Mutating a minibinder against an SMI1/KNR4 family protein

The starting design was a 74-residue minibinder modelled against an SMI1/KNR4 family protein from Xanthomonadaceae, possibly a single domain of it.

Target: MSTSEAPQTSTPTLSAEEIGKRFLNLLKGLKSRDDLSLERVQEVTGVALKRVSYPKENLESYFHVQPLEGGWSYSLDFILESASLKRGVSLSFEHGKDGFSEMSAVCDLDFEHYDKALKEIGFVVSPVYGEIGQLQSWRYTKFAEGGIGGDIDLSIIPQNVVAGSPGRICVKSIGTLN

Starting design: MKKMLSLVVKDKETGEFYNVHQFGGVDEDDIDEFKSNTLKSLKKLLKDNGVDFNSIKYKFVPFMPRQIAMKAFN

Predicted structure:
Amino acid sequence: MSTSEAPQTSTPTLSAEEIGKRFLNLLKGLKSRDDLSLERVQEVTGVALKRVSYPKENLESYFHVQPLEGGWSYSLDFILESASLKRGVSLSFEHGKDGFSEMSAVCDLDFEHYDKALKEIGFVVSPVYGEIGQLQSWRYTKFAEGGIGGDIDLSIIPQNVVAGSPGRICVKSIGTLN
Amino acid sequence: MKKMLSLVVKDKETGEFYNVHQFGGVDEDDIDEFKSNTLKSLKKLLKDNGVDFNSIKYKFVPFMPRQIAMKAFN
């Protein structure tokens, strides 16, 4: 300990599995949309987020991008509530060489794991079918009791380990819907 | 210098968003090659699933949270 216990403002490196677990723990703790806050996201995940403004959109967010093995990264973000967007949070996995890269390195928690976890904490799932079927997403809703504080709507974008091939299904992204 | 991008893809006719892909760690000098490689992979994925590439719109935008990227598409 060279400088004694100055607060660490940067995130320790977390694996895809660990950030996924922490993200699910974050969601587990929410009774309504209004329970979501920057402070809660940072406390539950242990990830320090950096503020960014989008002047053209009149919006602000906080995010962190973490390099992982094999050219992968995760991004975790929190969106401040505004006139046009509800407060929100999302986690996604991205590859810097090809957006549709084989996902085994970030698939320790697969779609089945996320789906089961969300159902156990009170989300009701419905599929979202687009015209192309294979790029479909899954919508999850947790209803706030008495409507107080807003429902929590999520989207999962799945991707097979090898894009376009049958097999294990991974989670490309999970995040709140507006 | 490393840059971060988002790729937004939506259906031309319905305007429904298919995907928002977020990318970190792209060397600034390699951005055009990265975009080309990513589009080749997208075309292959769409073809393998029976989707006409001409039925979608896409845009690379600065890296931003998914819902903000969808808004910035327009």
């Amino acid at each position: 300990m060279s400088t004694s216990e100055a607060p660490q403002t940067s995130t320790p490196t977390l694996s895809a599995e660990e950030i996924g677990k922490r993200f699910l723990n974050l969601l587990k703790g929410l009774k309504s949309r209004d329970d979501l806050s920057l402070e809660r996201v940072q406390e539950v995940t242990g990830v320090a987020l950096k503020r960014v403004s989008y002047p053209k959109e009149n919006l602000e967010s906080y995010f962190h991008v973490q390099p992982l093995e094999g050219g992968w990264s995760y991004s975790l973000d929190f969106i401040l509530e505004s006139a046009s967007l509800k407060r929100g949070v999302s986690l996604s996995f991205e590859h810097g060489k090809d957006g549709f890269s084989e996902m085994s390195a970030v698939c320790d928690l697969d779609f089945e794991h996320y789906d089961k976890a969300l159902k156990e904490i009170g989300f009701v799932v419905s599929p979202v079918y687009g015209e192309i079927g294979q790029l479909q997403s899954w919508r999850y809703t947790k209803f706030a009791e008495g409507g107080i504080g807003g429902d929590i709507d999520l989207s999962i974008i799945p991707q097979n380990v090898v894009a376009g091939s049958p097999g294990r299904i991974c989670v490309k992204s999970i995040g709140t819907l507006n | 210098m490393k840059k971060m991008l988002s790729l937004v893809v939506k259906d031309k006719e319905t305007g429904e968003f298919y995907n928002v892909h977020q990318f970190g760690g792209v060397d600034e000098d390699d951005i055009d090659e990265f975009k080309s490689n990513t589009l080749k992979s997208l075309k292959k994925l769409l073809k393998d699933n029976g989707v006409d590439f001409n039925s979608i719109k896409y845009k690379f935008v600065p890296f931003m949270p998914r819902q903000i990227a969808m808004k910035a598409f327009n």

The binder's second strand lay against target E94 and K172, while its first helix covered the target loop from G96 to F100. Its second helix and the preceding loop rested on a largely hydrophobic patch around target Y54, L59 and I79. All structures and binding changes described here came from computational prediction, and none was observed experimentally. Each step mutated the incumbent, the best design up to that point.

Step 1. V51L lengthened a binder loop residue that had no stable contact with the target. The variant probably bound about as strongly as the starting design. Leucine reached target I132, but contacts elsewhere lapsed, including the hydrogen bond from binder H21 to target K172. The mutation was not kept.

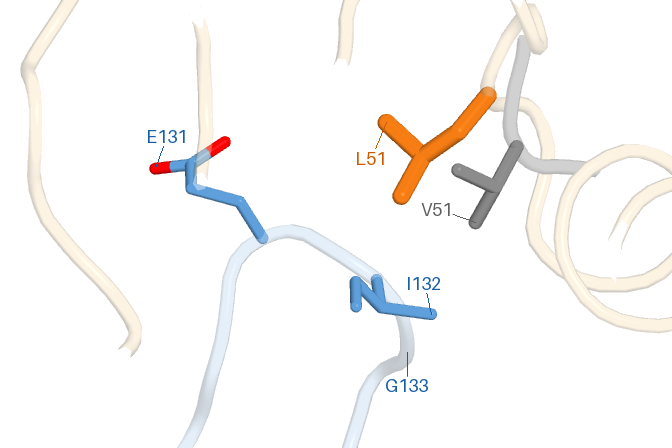
V51L beside target E131, I132 and G133, with the old side chain gray, the new one orange and target residues blue. In every panel, a dashed line is a polar contact in that particular model; the text counts only contacts that most of the models share.

Step 2. N19E altered a second-strand residue that grazed target L135 and I157, and F34Q replaced a first-helix ring resting on target G96 and K97. Against the incumbent, the pair likely tied on binding. Glutamate lay against target F100, and glutamine hydrogen-bonded to the backbone of G96 and K97, perhaps compensating for the lost ring. Neither was retained.

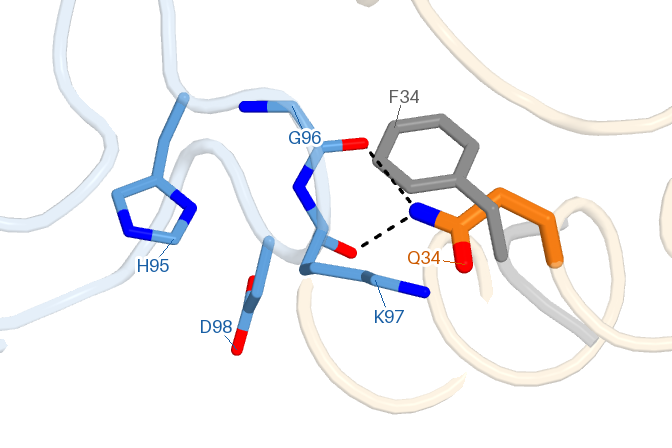
F34Q with target H95, G96, K97 and D98.

Step 3. E16S shortened a loop residue that only brushed target V128. The mutation was predicted to give a roughly equivalent binder. Serine found no lasting partner, suggesting that this peripheral position contributed little, and the incumbent stayed.

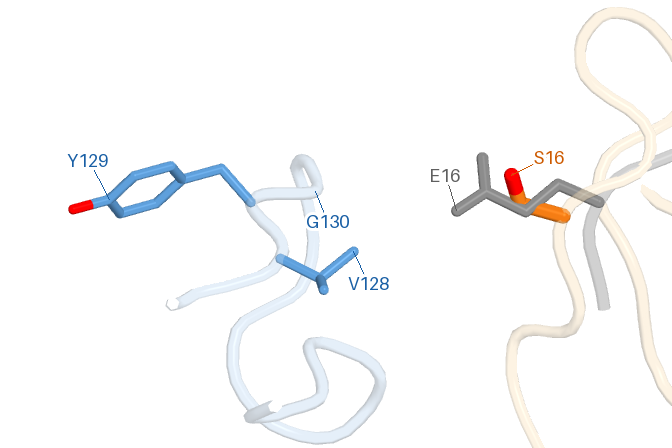
E16S near target V128, Y129 and G130.

Step 4. I68L moved the branch point of a second-helix side chain packed against target Y54, L59 and I79. Predicted affinity stayed about the same. Leucine gave up Y54 and I79 but held L59 and reached target E57, so the patch seemed to tolerate another shape of equal size. Isoleucine remained.

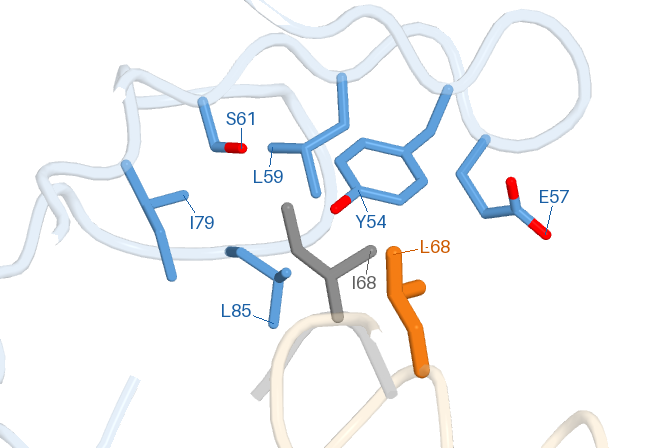
I68L among target Y54, E57, L59, S61, I79 and L85.

Step 5. V51I added a carbon to the loop valine, which still lacked a regular partner. In the model, the interaction with the target was preserved. Isoleucine touched target Q134, and binder L7 met target F100, but these gains apparently counted for little and the mutation was set aside.

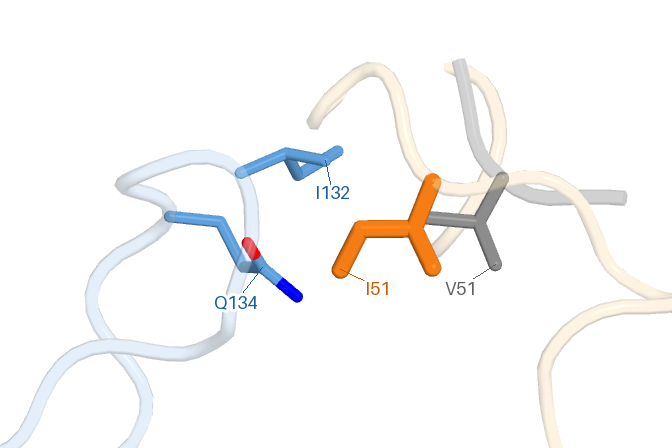
V51I beside target I132 and Q134.

Step 6. Q22A trimmed a second-strand residue that hydrogen-bonded to target S92 and held target E94 through packing and a backbone hydrogen bond. Following the mutation, predicted binding was enhanced. Alanine still packed on E94, and binder G24 formed a backbone hydrogen bond with target G96. The smaller side chain may have let the strand settle more favorably. This variant became the incumbent.

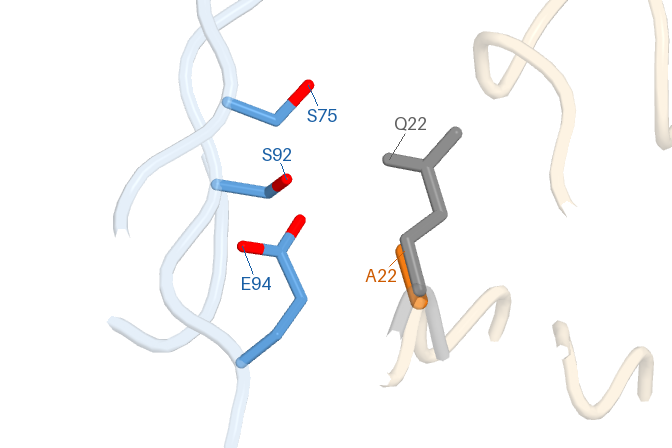
Q22A with target S75, S92 and E94.

Step 7. N19L replaced an asparagine now lying against target L135 and I157, while L42Q made a first-helix residue polar where it packed on target F100 and L135. The variant probably bound far less strongly and was discarded. The model could not place it reliably, so its contacts were unknown. Putting an amide in a hydrophobic contact was a plausible cause, but the two mutations could not be separated.

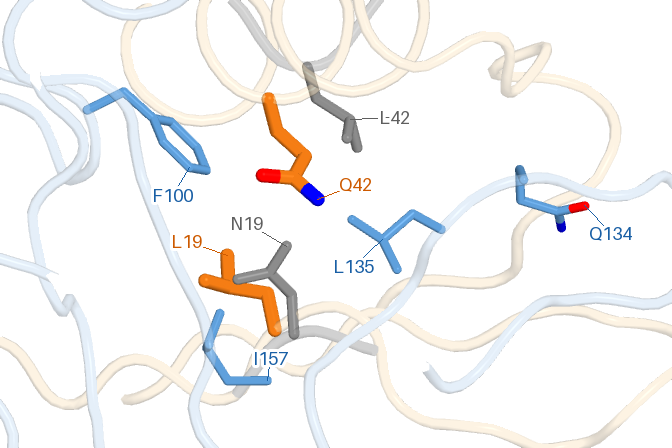
N19L and L42Q with target F100, Q134, L135 and I157.

Step 8. L42I exchanged the same leucine, seated on target F100 and L135, for its isomer. Against the incumbent, it likely lost on binding, and again no dependable binding arrangement emerged. Since isoleucine is just as hydrophobic, the position appeared to need leucine's shape, or its greater preference for helices. Leucine was kept.

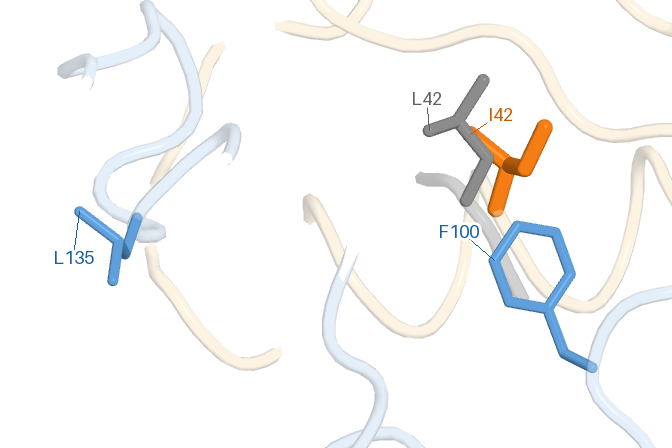
L42I against target F100 and L135.

Step 9. M4R put a positive charge on the first strand where methionine touched target V65, and G25S replaced a second-strand glycine that skimmed target G96. Together they made a better predicted binder and were carried forward. Arginine packed on target F63 and V65, hydrogen-bonded to S75 and formed salt bridges with D77 and E94. Serine made a backbone hydrogen bond to E94. Matching the acidic surface offered a likely explanation, although either mutation could have contributed.

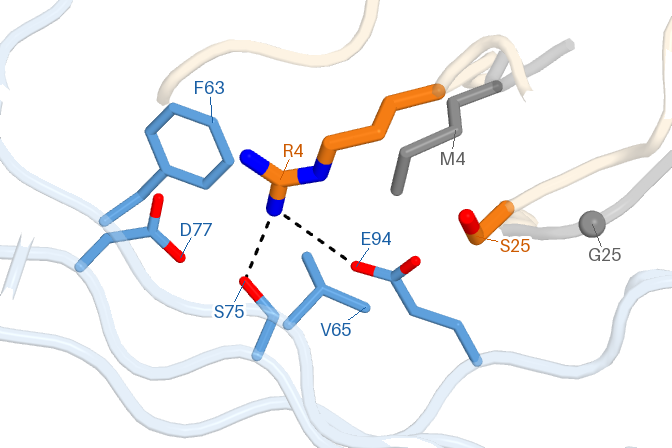
M4R and G25S with target F63, V65, S75, D77 and E94.

Step 10. N19Y placed an aromatic ring where asparagine now lightly touched target L135, Q136 and S137. Predicted affinity went up, and the variant became the incumbent. Tyrosine itself made no consistent contact. Binder H21 regained target K172 and binder Q67 met target I79 and the K86 backbone, but binder R4 lost its bridge to target D77. The contacts did not clearly explain the gain.

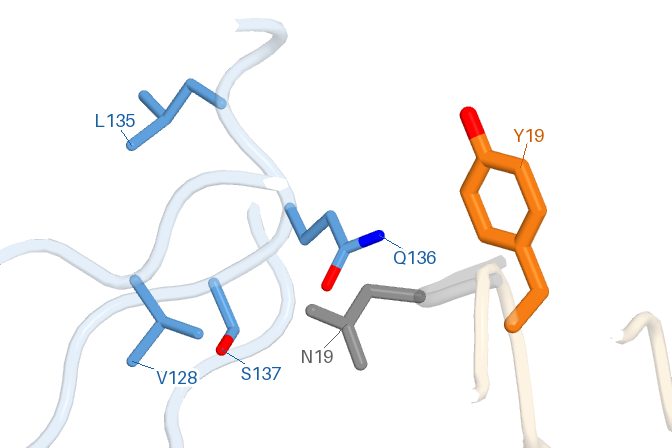
N19Y near target V128, L135, Q136 and S137.

Step 11. I68V removed a carbon from the isoleucine on target Y54, L59 and I79. The modelled interaction was greatly weakened, and the mutation was rejected. Valine left those residues for target E57 and L85. Because leucine had kept L59 and been tolerated, valine was probably too short to fill the patch.

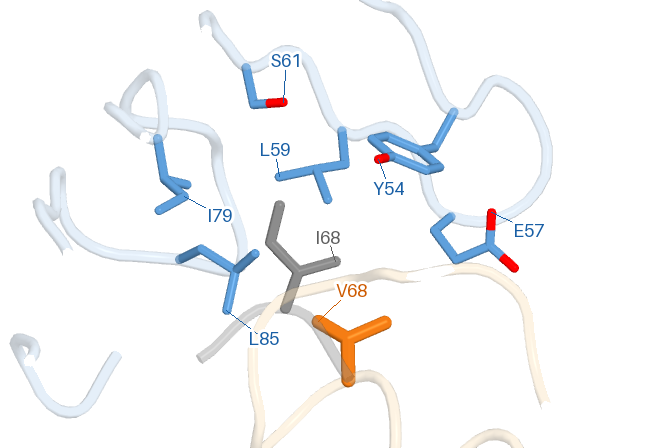
I68V among target Y54, E57, L59, S61, I79 and L85.

Step 12. F23W enlarged a second-strand ring lying on target G99, and V51W enlarged the loop valine, which by now touched target I132. Following these mutations, predicted binding was sharply reduced. Binder W51 stayed on I132, while W23 spread over target S92, E94, I157, K172 and S173, with hydrogen bonds to E94 and K172. However, binder F17 lost a backbone hydrogen bond to target Q136, and binder H21 left K172. The added bulk may have displaced the strand, though neither tryptophan could be blamed alone. Both were dropped.

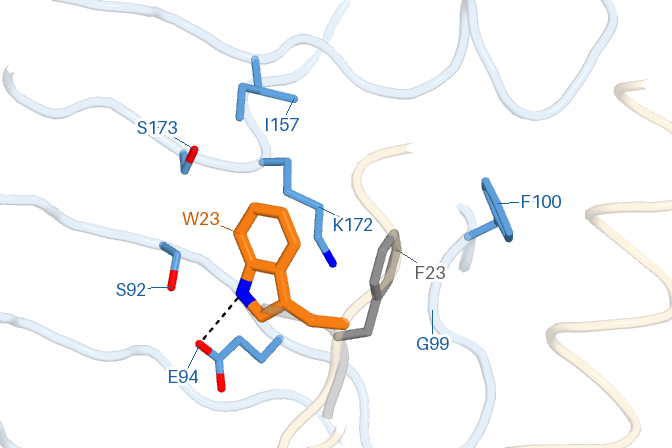
F23W with target S92, E94, G99, F100, I157, K172 and S173.

Step 13. L45E introduced a negative charge where the first helix packed on target F100. The variant probably bound much less strongly and was not kept. Glutamate only grazed target F100 and A163, presumably because a carboxylate favors water over an aromatic face.

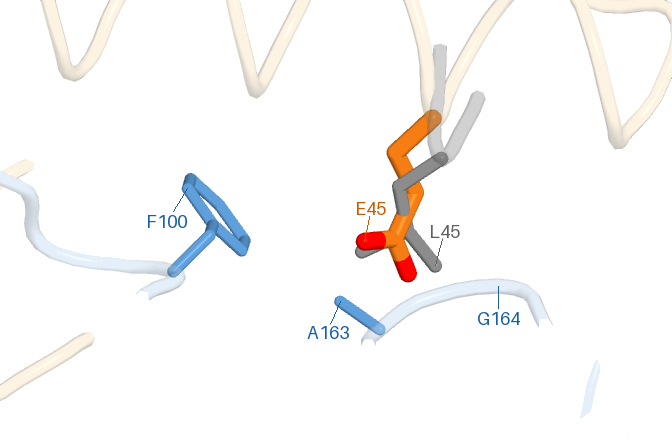
L45E near target F100, A163 and G164.

Step 14. H21D replaced a histidine resting on target I157 and K172, and F23V shrank the side chain on target G99. Against the incumbent, the pair likely won on binding and took its place. Aspartate kept I157, formed a salt bridge with K172 and hydrogen-bonded to target S173. Binder V23 and S25 both paired with the backbone of target H95. Charge matching and valine's preference for strands may each have helped.

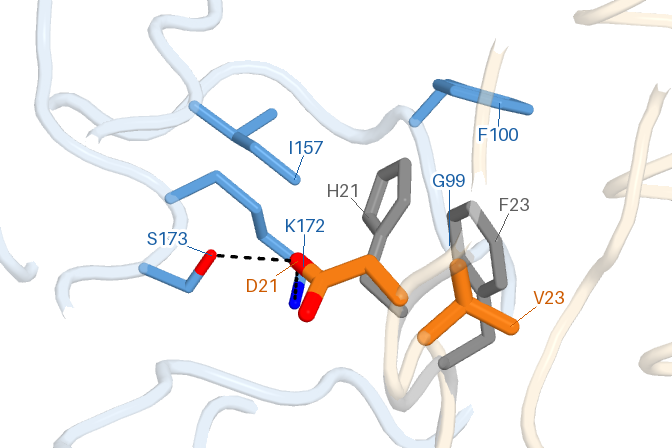
H21D and F23V with target G99, F100, I157, K172 and S173.

Step 15. R4M replaced the arginine that touched target V65 and bonded to S75, D77 and E94. V23T added a hydroxyl to the residue paired with target H95. The combination made a far poorer predicted binder and was discarded. Methionine kept only V65, threonine traded the H95 pairing for packing on E94, and binder D21 lost its bridge to target K172. Lost charge pairing and disturbed strand pairing were both credible causes.

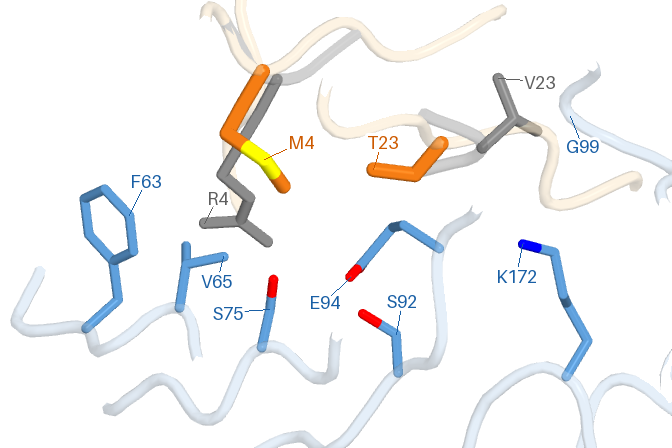
R4M and V23T with target F63, V65, S75, S92, E94, G99 and K172.

Step 16. S25Y enlarged the serine whose backbone paired with target H95. Predicted affinity was essentially unchanged, so serine stayed. Tyrosine preserved the pairing and added packing on target V65 and S73, suggesting that the backbone mattered more here than the side chain.

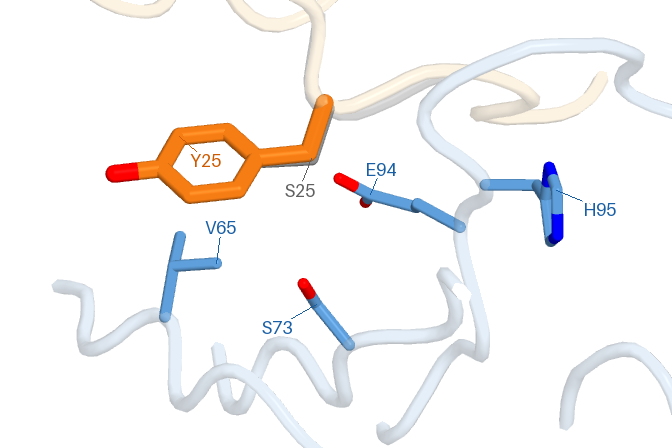
S25Y with target V65, S73, E94 and H95.

The best design overall came from step 14 and carried M4R, N19Y, H21D, Q22A, F23V and G25S. It was predicted to bind far better than the start, with a confidently modelled interface in which binder Y19 now packed on target F100 and L135.

Final design: MKKRLSLVVKDKETGEFYYVDAVGSVDEDDIDEFKSNTLKSLKKLLKDNGVDFNSIKYKFVPFMPRQIAMKAFN

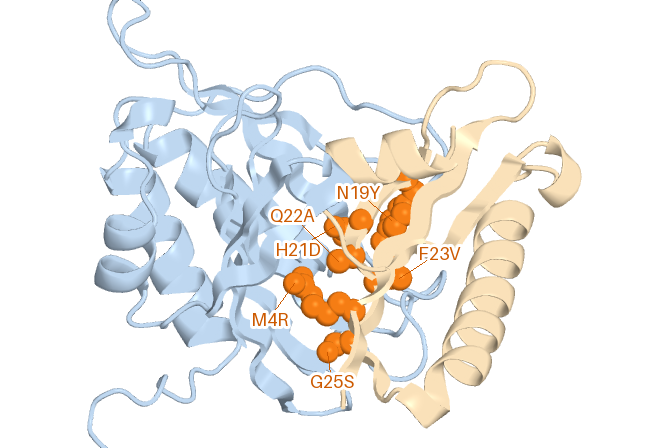
The final complex, with the target pale blue, the binder pale orange and side chains that differ from the start as orange spheres.

For this target, the predictions favored a binder strand running along E94 and H95, with alanine at binder position 22, valine at 23 and backbone pairing through 23 and 25. They also favored complementary charges: arginine at binder position 4 facing target D77 and E94, and aspartate at 21 facing target K172, although each was tested only alongside another mutation. Tyrosine was preferred at 19, for unclear reasons.

Hydrophobic packing supported the rest of the modelled interface, with leucines at binder positions 42 and 45 on target F100, and isoleucine or leucine at 68 on target L59. The predictions argued against isoleucine at 42, glutamate at 45, valine at 68 and paired tryptophans at 23 and 51. Extra contacts from modest enlargement at 51, or from a ring at 25, brought no predicted advantage.